Biochemist: The binder covers a mostly helical face of superoxide dismutase from Neognathae, where hydrophobic side chains lie among charged ones.

The target is: MEKVQGEMEIERWERSEEISEAEKKVIQETWSRVYANCEDVGVSILIRLFVNFPSAKQYFSQFKHMEDPLEMERSLQLRKHAQRVMGAINSVVENLDDPEKVSSVLALVGKAHALKHKVEPIYFKKLTGVMLEVIAEAYGNDFTPEAHGAWTKMRTLIYTHVTAAYKEAGWVSYPSATL

The starting minibinder is: QEFISDKARILRLFRRLYAAADSGGDPAVNERLLDELARLIEREKQYSPKLERIFRRQLRELRRRLARAAAQ

Computed backbone of the complex, before any changes:
């Protein structure tokens, strides 16, 4: 099959974003020690997310009015959501060598949020940004530029799969009927 | 070894010190824990000045509670 110019450029761009074997190992190694305390780490990620981006709370009717981090931290619903977030990320990390499994996990998460929760997809980008900060914080000076680059590619992989799932689920925004 | 984020440590220290305000505790230990808490809160500033400000306000209230408990 002959490839057209645009397809060759897209494939080249996708290969430059590919997570190498060395990068997968760094992700798995840096994740394993963070995941060992996933409950507290997950809660920490969500608290910073909700303080930095209060609009993210709008999708959580049972704690969206909480302003106090100490109150949020004690919320059973927030703790259960943190477990789901950390569990989903862990599933991706554990299956980095199986692209079909990664795609399946992220498609399920994306479709559920698009169809049931009606969550704007940008919040996945914001959440994984805070996640990267917390991982870097956990390692301090031991968080190398290589680890940062690998996790940045991980964020792109997650966001790309989630937005693809949103598109497949029929997610639309209606900025104007003239479009 | 398990990694504990600054926020996890901050929240654990708040819980411990509020419990000390309710049930008592060694004032010297409480003061050392308050100083550690203040240092951790300062480190959050680089990621979230808003969260640092919230924690700082809560720390001031906690210090007042511990002072009242110690006076009784």
């Amino acid at each position: 099959m002959e490839k057209v110019q645009g397809e060759m450029e897209i494939e080249r761009w996708e290969r430059s974003e590919e997570i190498s074997e060395a990068e997968k190992k760094v992700i798995q190694e840096t994740w394993s020690r963070v995941y060992a305390n996933c409950e507290d780490v997950g809660v920490s990620i969500l608290i910073r997310l909700f303080v930095n981006f209060p609009s993210a709370k709008q999708y959580f009717s049972q704690f969206k009015h909480m302003e106090d981090p100490l109150e949020m931290e004690r919320s059973l619903q927030l703790r259960k959501h943190a477990q789901r977030v950390m569990g989903a990320i862990n599933s991706v990390v554990e299956n980095l060598d199986d692209p079909e499994k990664v795609s399946s996990v992220l498609a399920l998460v994306g479709k559920a949020h698009a169809l049931k929760h009606k969550v704007e997809p940008i919040y996945f980008k914001k959440l994984t940004g805070v996640m990267l900060e917390v991982i870097a914080e956990a390692y301090g000076n031991d968080f190398t530029p290589e680890a940062h680059g690998a996790w940045t590619k991980m964020r792109t992989l997650i966001y790309t799969h989630v937005t693809a799932a949103y598109k497949e689920a029929g997610w639309v925004s209606y900025p104007s009927a003239t479009l | 070894q398990e990694f504990i984020s600054d926020k996890a440590r901050i929240l654990r220290l708040f819980r411990r010190l509020y419990a000390a305000a309710d049930s008592g505790g060694d004032p010297a230990v409480n003061e050392r824990l308050l100083d550690e808490l203040a240092r951790l809160i300062e480190r959050e500033k680089q990621y979230s000045p808003k969260l640092e400000r919230i924690f700082r306000r809560q720390l001031r209230e906690l210090r007042r509670r511990l002072a009242r408990a110690a006076a009784q």

Structural biologist: Every structure and every effect on binding here is computed from a model's assessment of the interface, not measured.

Biochemist: Could Y47I with S48E give the binder a tighter hold?

Structural biologist: No, the predicted hold is far looser. Tyr47 in helix 2 lies against the target's Arg48, Glu133 and Glu137, while binder Ser48 hydrogen-bonds to target Asn52. The variant has no reliable placement, and either change could be responsible.

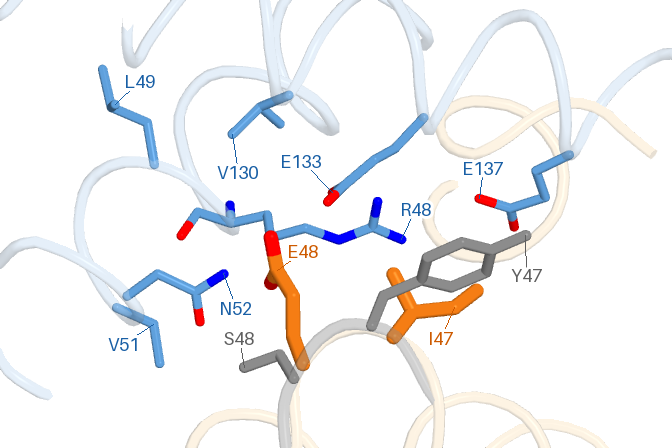
Y47I and S48E overlaid on the earlier pose near target Arg48 and Asn52, with old side chains gray, new ones orange and target residues blue. Only one of the repeated predictions is pictured each time, with dashes for its possible hydrogen bonds; the text follows the consensus of the predictions, so the two can differ.

Biochemist: Does binding rise after R12N and Y18F?

Structural biologist: No, it is predicted to fall. In helix 1, Arg12 pairs with target Asp40 and Tyr18 touches target Leu70. Asparagine cannot keep that salt bridge, which may matter, but the new contacts are uncertain.

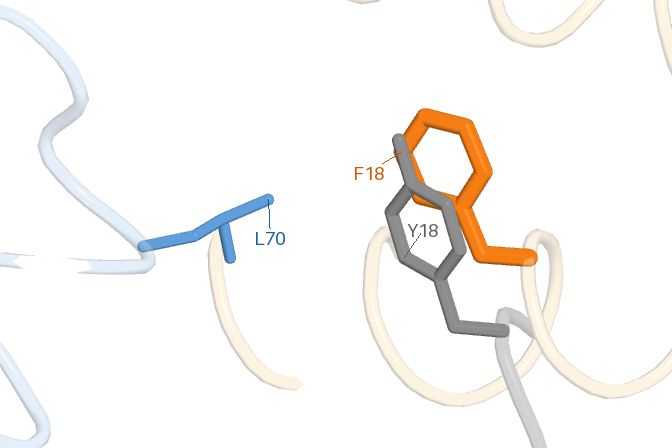
Y18F beside target Leu70.

Biochemist: Does binding survive E2W and L11H intact?

Structural biologist: No, modelled binding weakens sharply, with no dependable pose. Loop residue Glu2 touches target Asn37, and Leu11 meets target Glu73. Bulky tryptophan or more polar histidine may fit poorly.

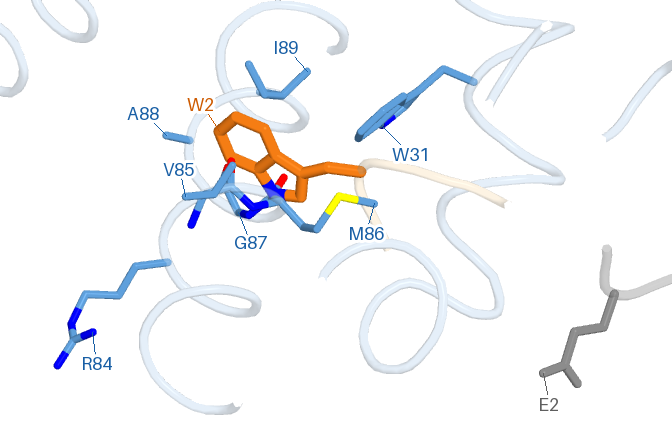
E2W overlaid on the earlier pose, with target Trp31 and Arg84 through Ile89.

Biochemist: So if I introduce I4A and A8S, does binding go down?

Structural biologist: Yes, predicted binding drops steeply. Ile4 only grazes target Asn37, while Ala8 rests on target Asp40 and its backbone hydrogen-bonds to target Ser44. The variant's position is unresolved, and these contacts don't explain so large a loss.

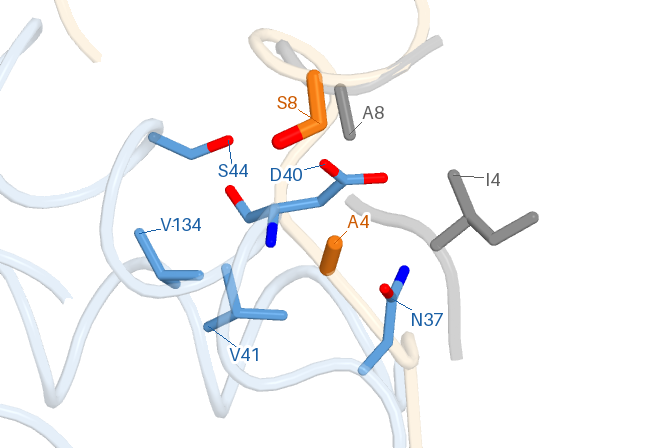
I4A and A8S overlaid on the earlier pose near target Asn37, Asp40 and Ser44.

Biochemist: Could Y47N with K50M tighten the hold?

Structural biologist: No, the computed hold is much looser, and the placement unclear. Lys50 in helix 3 leans on target Val51. Losing the binder's Tyr47 ring again makes it a suspect, though methionine may contribute.

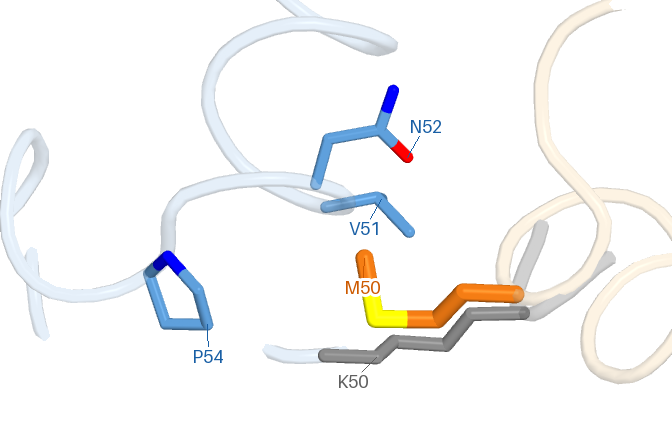
K50M overlaid on the earlier pose near target Val51 and Asn52.

Biochemist: Tell me whether binding rises after R15K and Q58N.

Structural biologist: Yes, it rises in the prediction, and this replaces the start as the working design. Lys15 keeps the salt bridge to target Glu73 without arginine's closeness to target Arg79. Asn58 keeps the hydrogen bond to target Asp68 and adds contact with target Leu70. Less repulsion or closer packing could account for it.

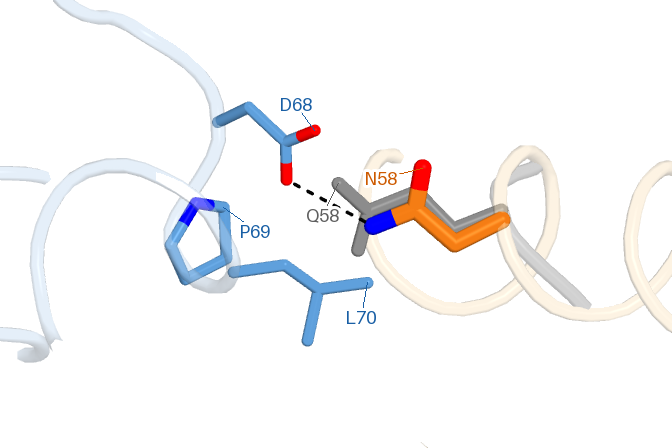
Q58N beside target Asp68, Pro69 and Leu70.

Biochemist: Does binding come through K7E and N58E intact?

Structural biologist: No, it is predicted to weaken greatly, leaving no trustworthy pose. Lys7 in helix 1 pairs with target Glu137, and Asn58 bonds to target Asp68. Both glutamates would face acids, so repulsion is plausible.

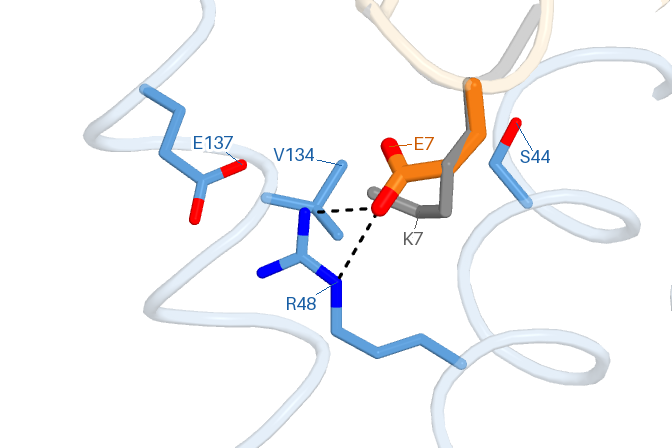
K7E near target Ser44, Arg48 and Glu137.

Biochemist: If I introduce D6K and E44Y, does binding go down?

Structural biologist: Yes, computed binding drops a long way. The binder's Asp6 and Glu44 both sit near the like charge of target Glu137, but Glu44 also bridges to target Arg48. Losing that bridge may outweigh any relief, though the new arrangement is uncertain.

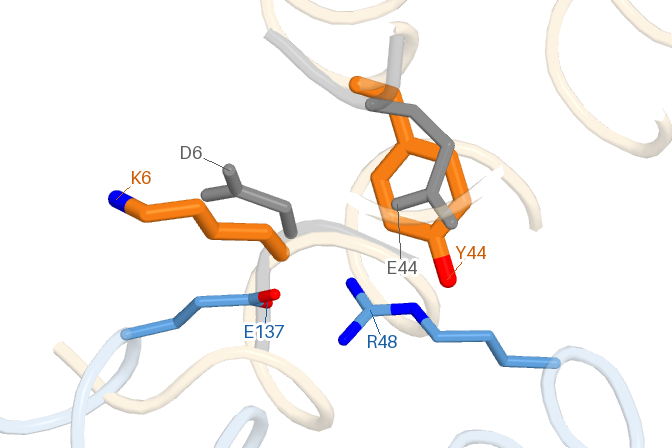
D6K and E44Y overlaid on the earlier pose near target Arg48 and Glu137.

Biochemist: Could K7L with A8V give a tighter hold?

Structural biologist: Yes, a far tighter predicted hold, and both join the working design. Leu7 still lies against target Ser44 and Arg48, giving up the bridge to target Glu137 but removing a positive charge beside that arginine. Val8 touches target Val41 as well as Asp40. Nonpolar packing seems to suit this patch, even though binder Lys15 loses its salt bridge.

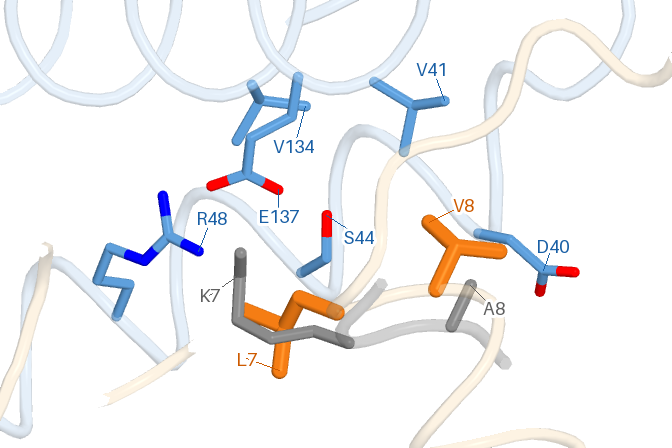
K7L and A8V near target Asp40, Val41, Ser44 and Arg48.

Biochemist: Does binding rise after S5F and Y47F?

Structural biologist: No, it stays about flat in the model, so neither is kept. Loop residue 5 trades target Glu137 for the target's hydrophobic Val34, Val41, Val134 and Ala138, while binder Asp6 and Leu11 lose contacts. Phe47 retains tyrosine's contacts, suggesting the hydroxyl is dispensable.

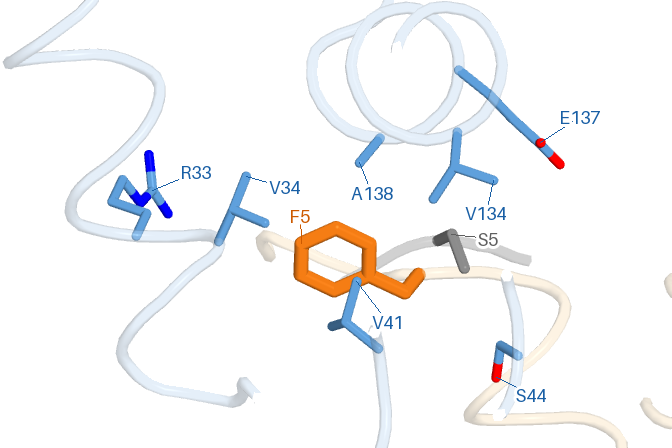
S5F among target Val34, Val41, Val134 and Ala138.

Biochemist: Does binding survive F14L and Y47K intact?

Structural biologist: No, predicted binding weakens. Leu14 touches target Leu70 as phenylalanine does. Lys47 gains a salt bridge to target Glu137, but loses target Glu133 and brings positive charge beside target Arg48. A neutral ring may suit those mixed charges better.

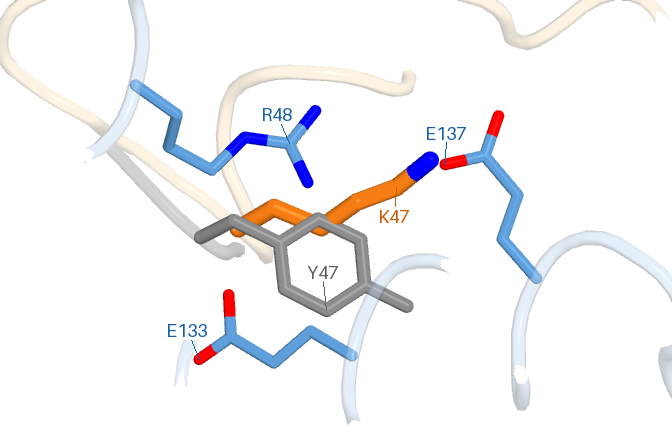
Y47K beside target Arg48, Glu133 and Glu137.

Biochemist: So with R56K and N58Q, does binding go down?

Structural biologist: No, it is expected to hold steady, and the working design stays. Neither side chain at binder position 56 steadily contacts the target, and Gln58 meets target Asp68 and Leu70 just as asparagine does. That hints that R15K mattered more in the earlier round.

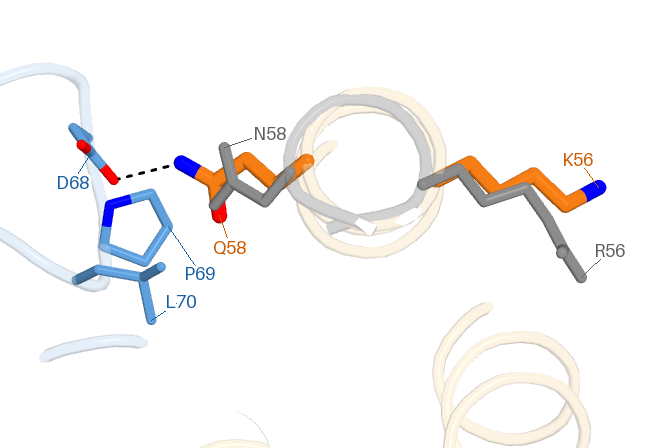
R56K and N58Q with target Asp68, Pro69 and Leu70.

Biochemist: Could D6E with V8A tighten the hold?

Structural biologist: No, the modelled hold stays similar, and neither is adopted. Glu6 keeps the backbone hydrogen bond to target Glu137. Ala8 loses target Val41, while binder Ser5 regains a hydrogen bond to target Ser44. This points to K7L as the main source of the gain it shared with A8V.

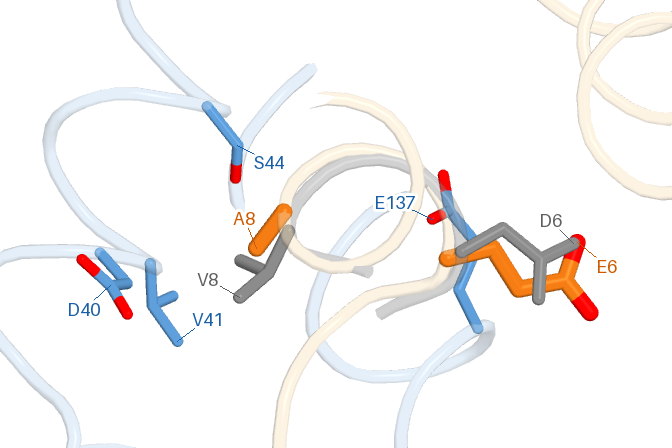
D6E and V8A near target Asp40, Val41, Ser44 and Glu137.

Biochemist: Tell me whether binding rises after F3R and R12K.

Structural biologist: No, predicted binding stays roughly level, so the working design stands. Phe3 rests on target Arg33 and Tyr139, whereas arginine only skims that area. Lys12 loses a hydrogen bond to target Asn37 but preserves the bridge to target Asp40, perhaps the more useful interaction.

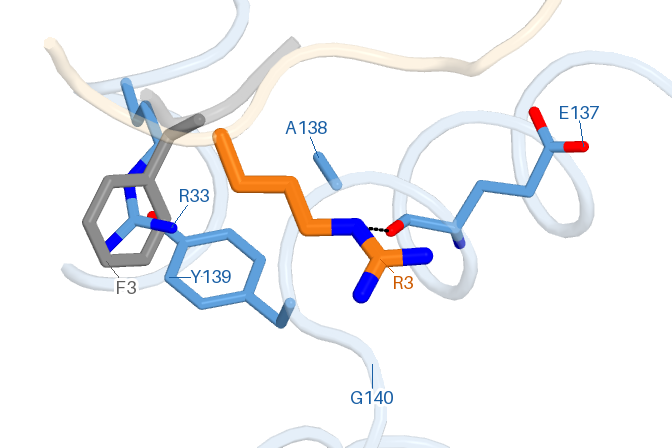
F3R near target Arg33, Ala138 and Tyr139.

Biochemist: Does binding survive I4L and L51F intact?

Structural biologist: No, computed binding weakens severely, with no settled pose. Ile4 is peripheral, but Leu51 in helix 3 nestles among the target's Ile47, Arg48, Val51 and Pro69. Phenylalanine may be too large there, though this round doesn't separate the changes.

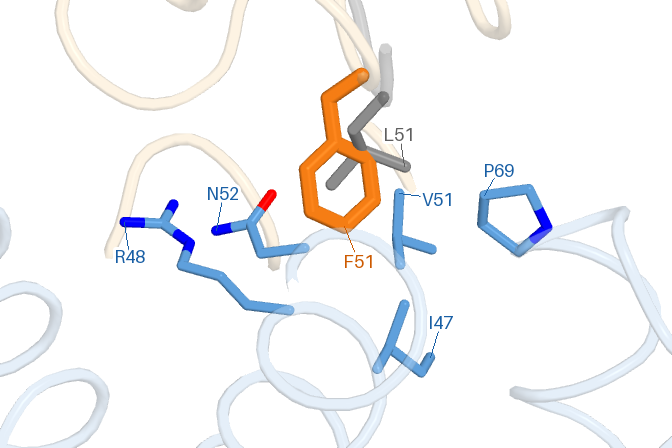
L51F among target Ile47, Arg48, Val51 and Pro69.

Biochemist: If I introduce S5T and F55K, does binding go down?

Structural biologist: Yes, it drops heavily in the prediction. Ser5 touches target Glu137, and Phe55 covers target Pro69. The new contacts are unclear, but lysine may be a poor substitute for a ring against proline.

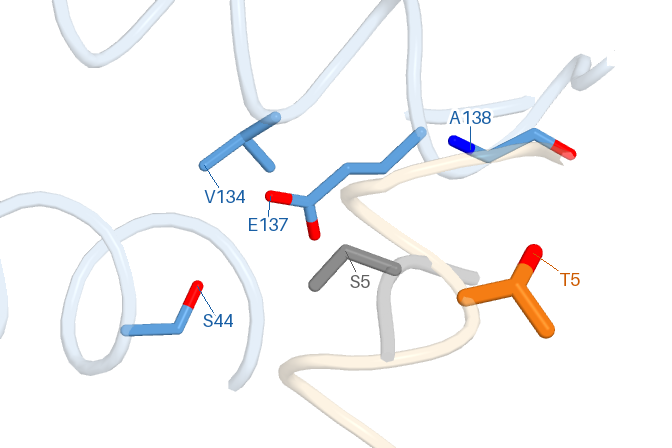
S5T overlaid on the earlier pose near target Val134, Glu137 and Ala138.

Biochemist: Could F3P with I54D give a tighter hold?

Structural biologist: Yes, the predicted hold is tighter, and both are kept. Pro3 adds target Ala138 to Arg33 and Tyr139, while the binder's Gln1 and Glu2 gain hydrogen bonds to target Arg33 and Asn37, respectively. Proline may steady that loop. Asp54 touches target Pro69 as isoleucine does, so its share is unclear.

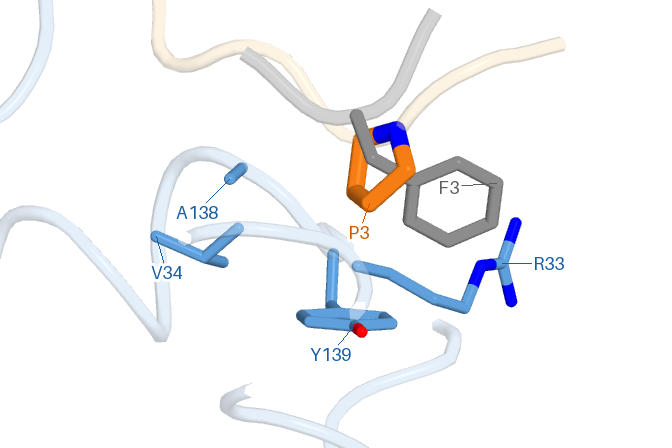
F3P beside target Arg33, Ala138 and Tyr139.

Biochemist: Which design comes out best overall?

Structural biologist: This working design, carrying F3P, K7L, A8V, R15K, I54D and Q58N. It is predicted to bind far better than the start, with a confidently modelled interface.

Its sequence is: QEPISDLVRILRLFKRLYAAADSGGDPAVNERLLDELARLIEREKQYSPKLERDFRRNLRELRRRLARAAAQ

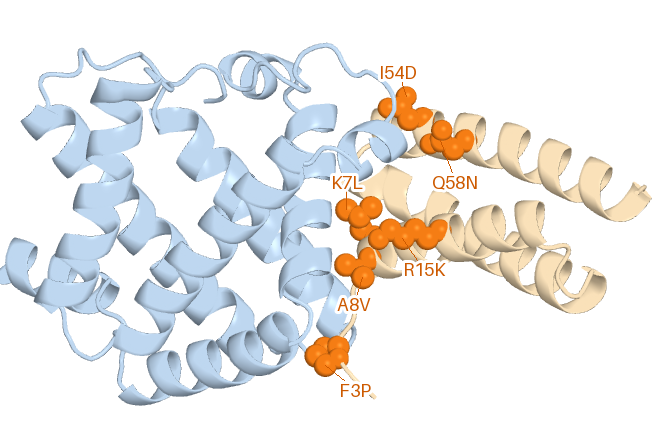
The final complex, with the target pale blue, the binder pale orange and side chains that differ from the start as orange spheres.

Biochemist: What does this target want from a binder?

Structural biologist: In helix 1, the predictions favor nonpolar Leu7 and Leu11 around target Ser44, alanine or valine at position 8, and positive charges at 12 and 15 facing target Asp40 and Glu73. Proline suits position 3 in the preceding loop. In helix 2, they favor Glu44 and an aromatic ring at 47, both against target Arg48. In helix 3, they favor Leu51 and Phe55 by target Pro69, and a neutral amide at 58 for target Asp68.

They argue against acids at binder positions 7 and 58, losing the ring at 47 or 55, removing the charge at 12 or 44, and extra bulk at 51. Since the changes come in pairs, each of those preferences remains an inference.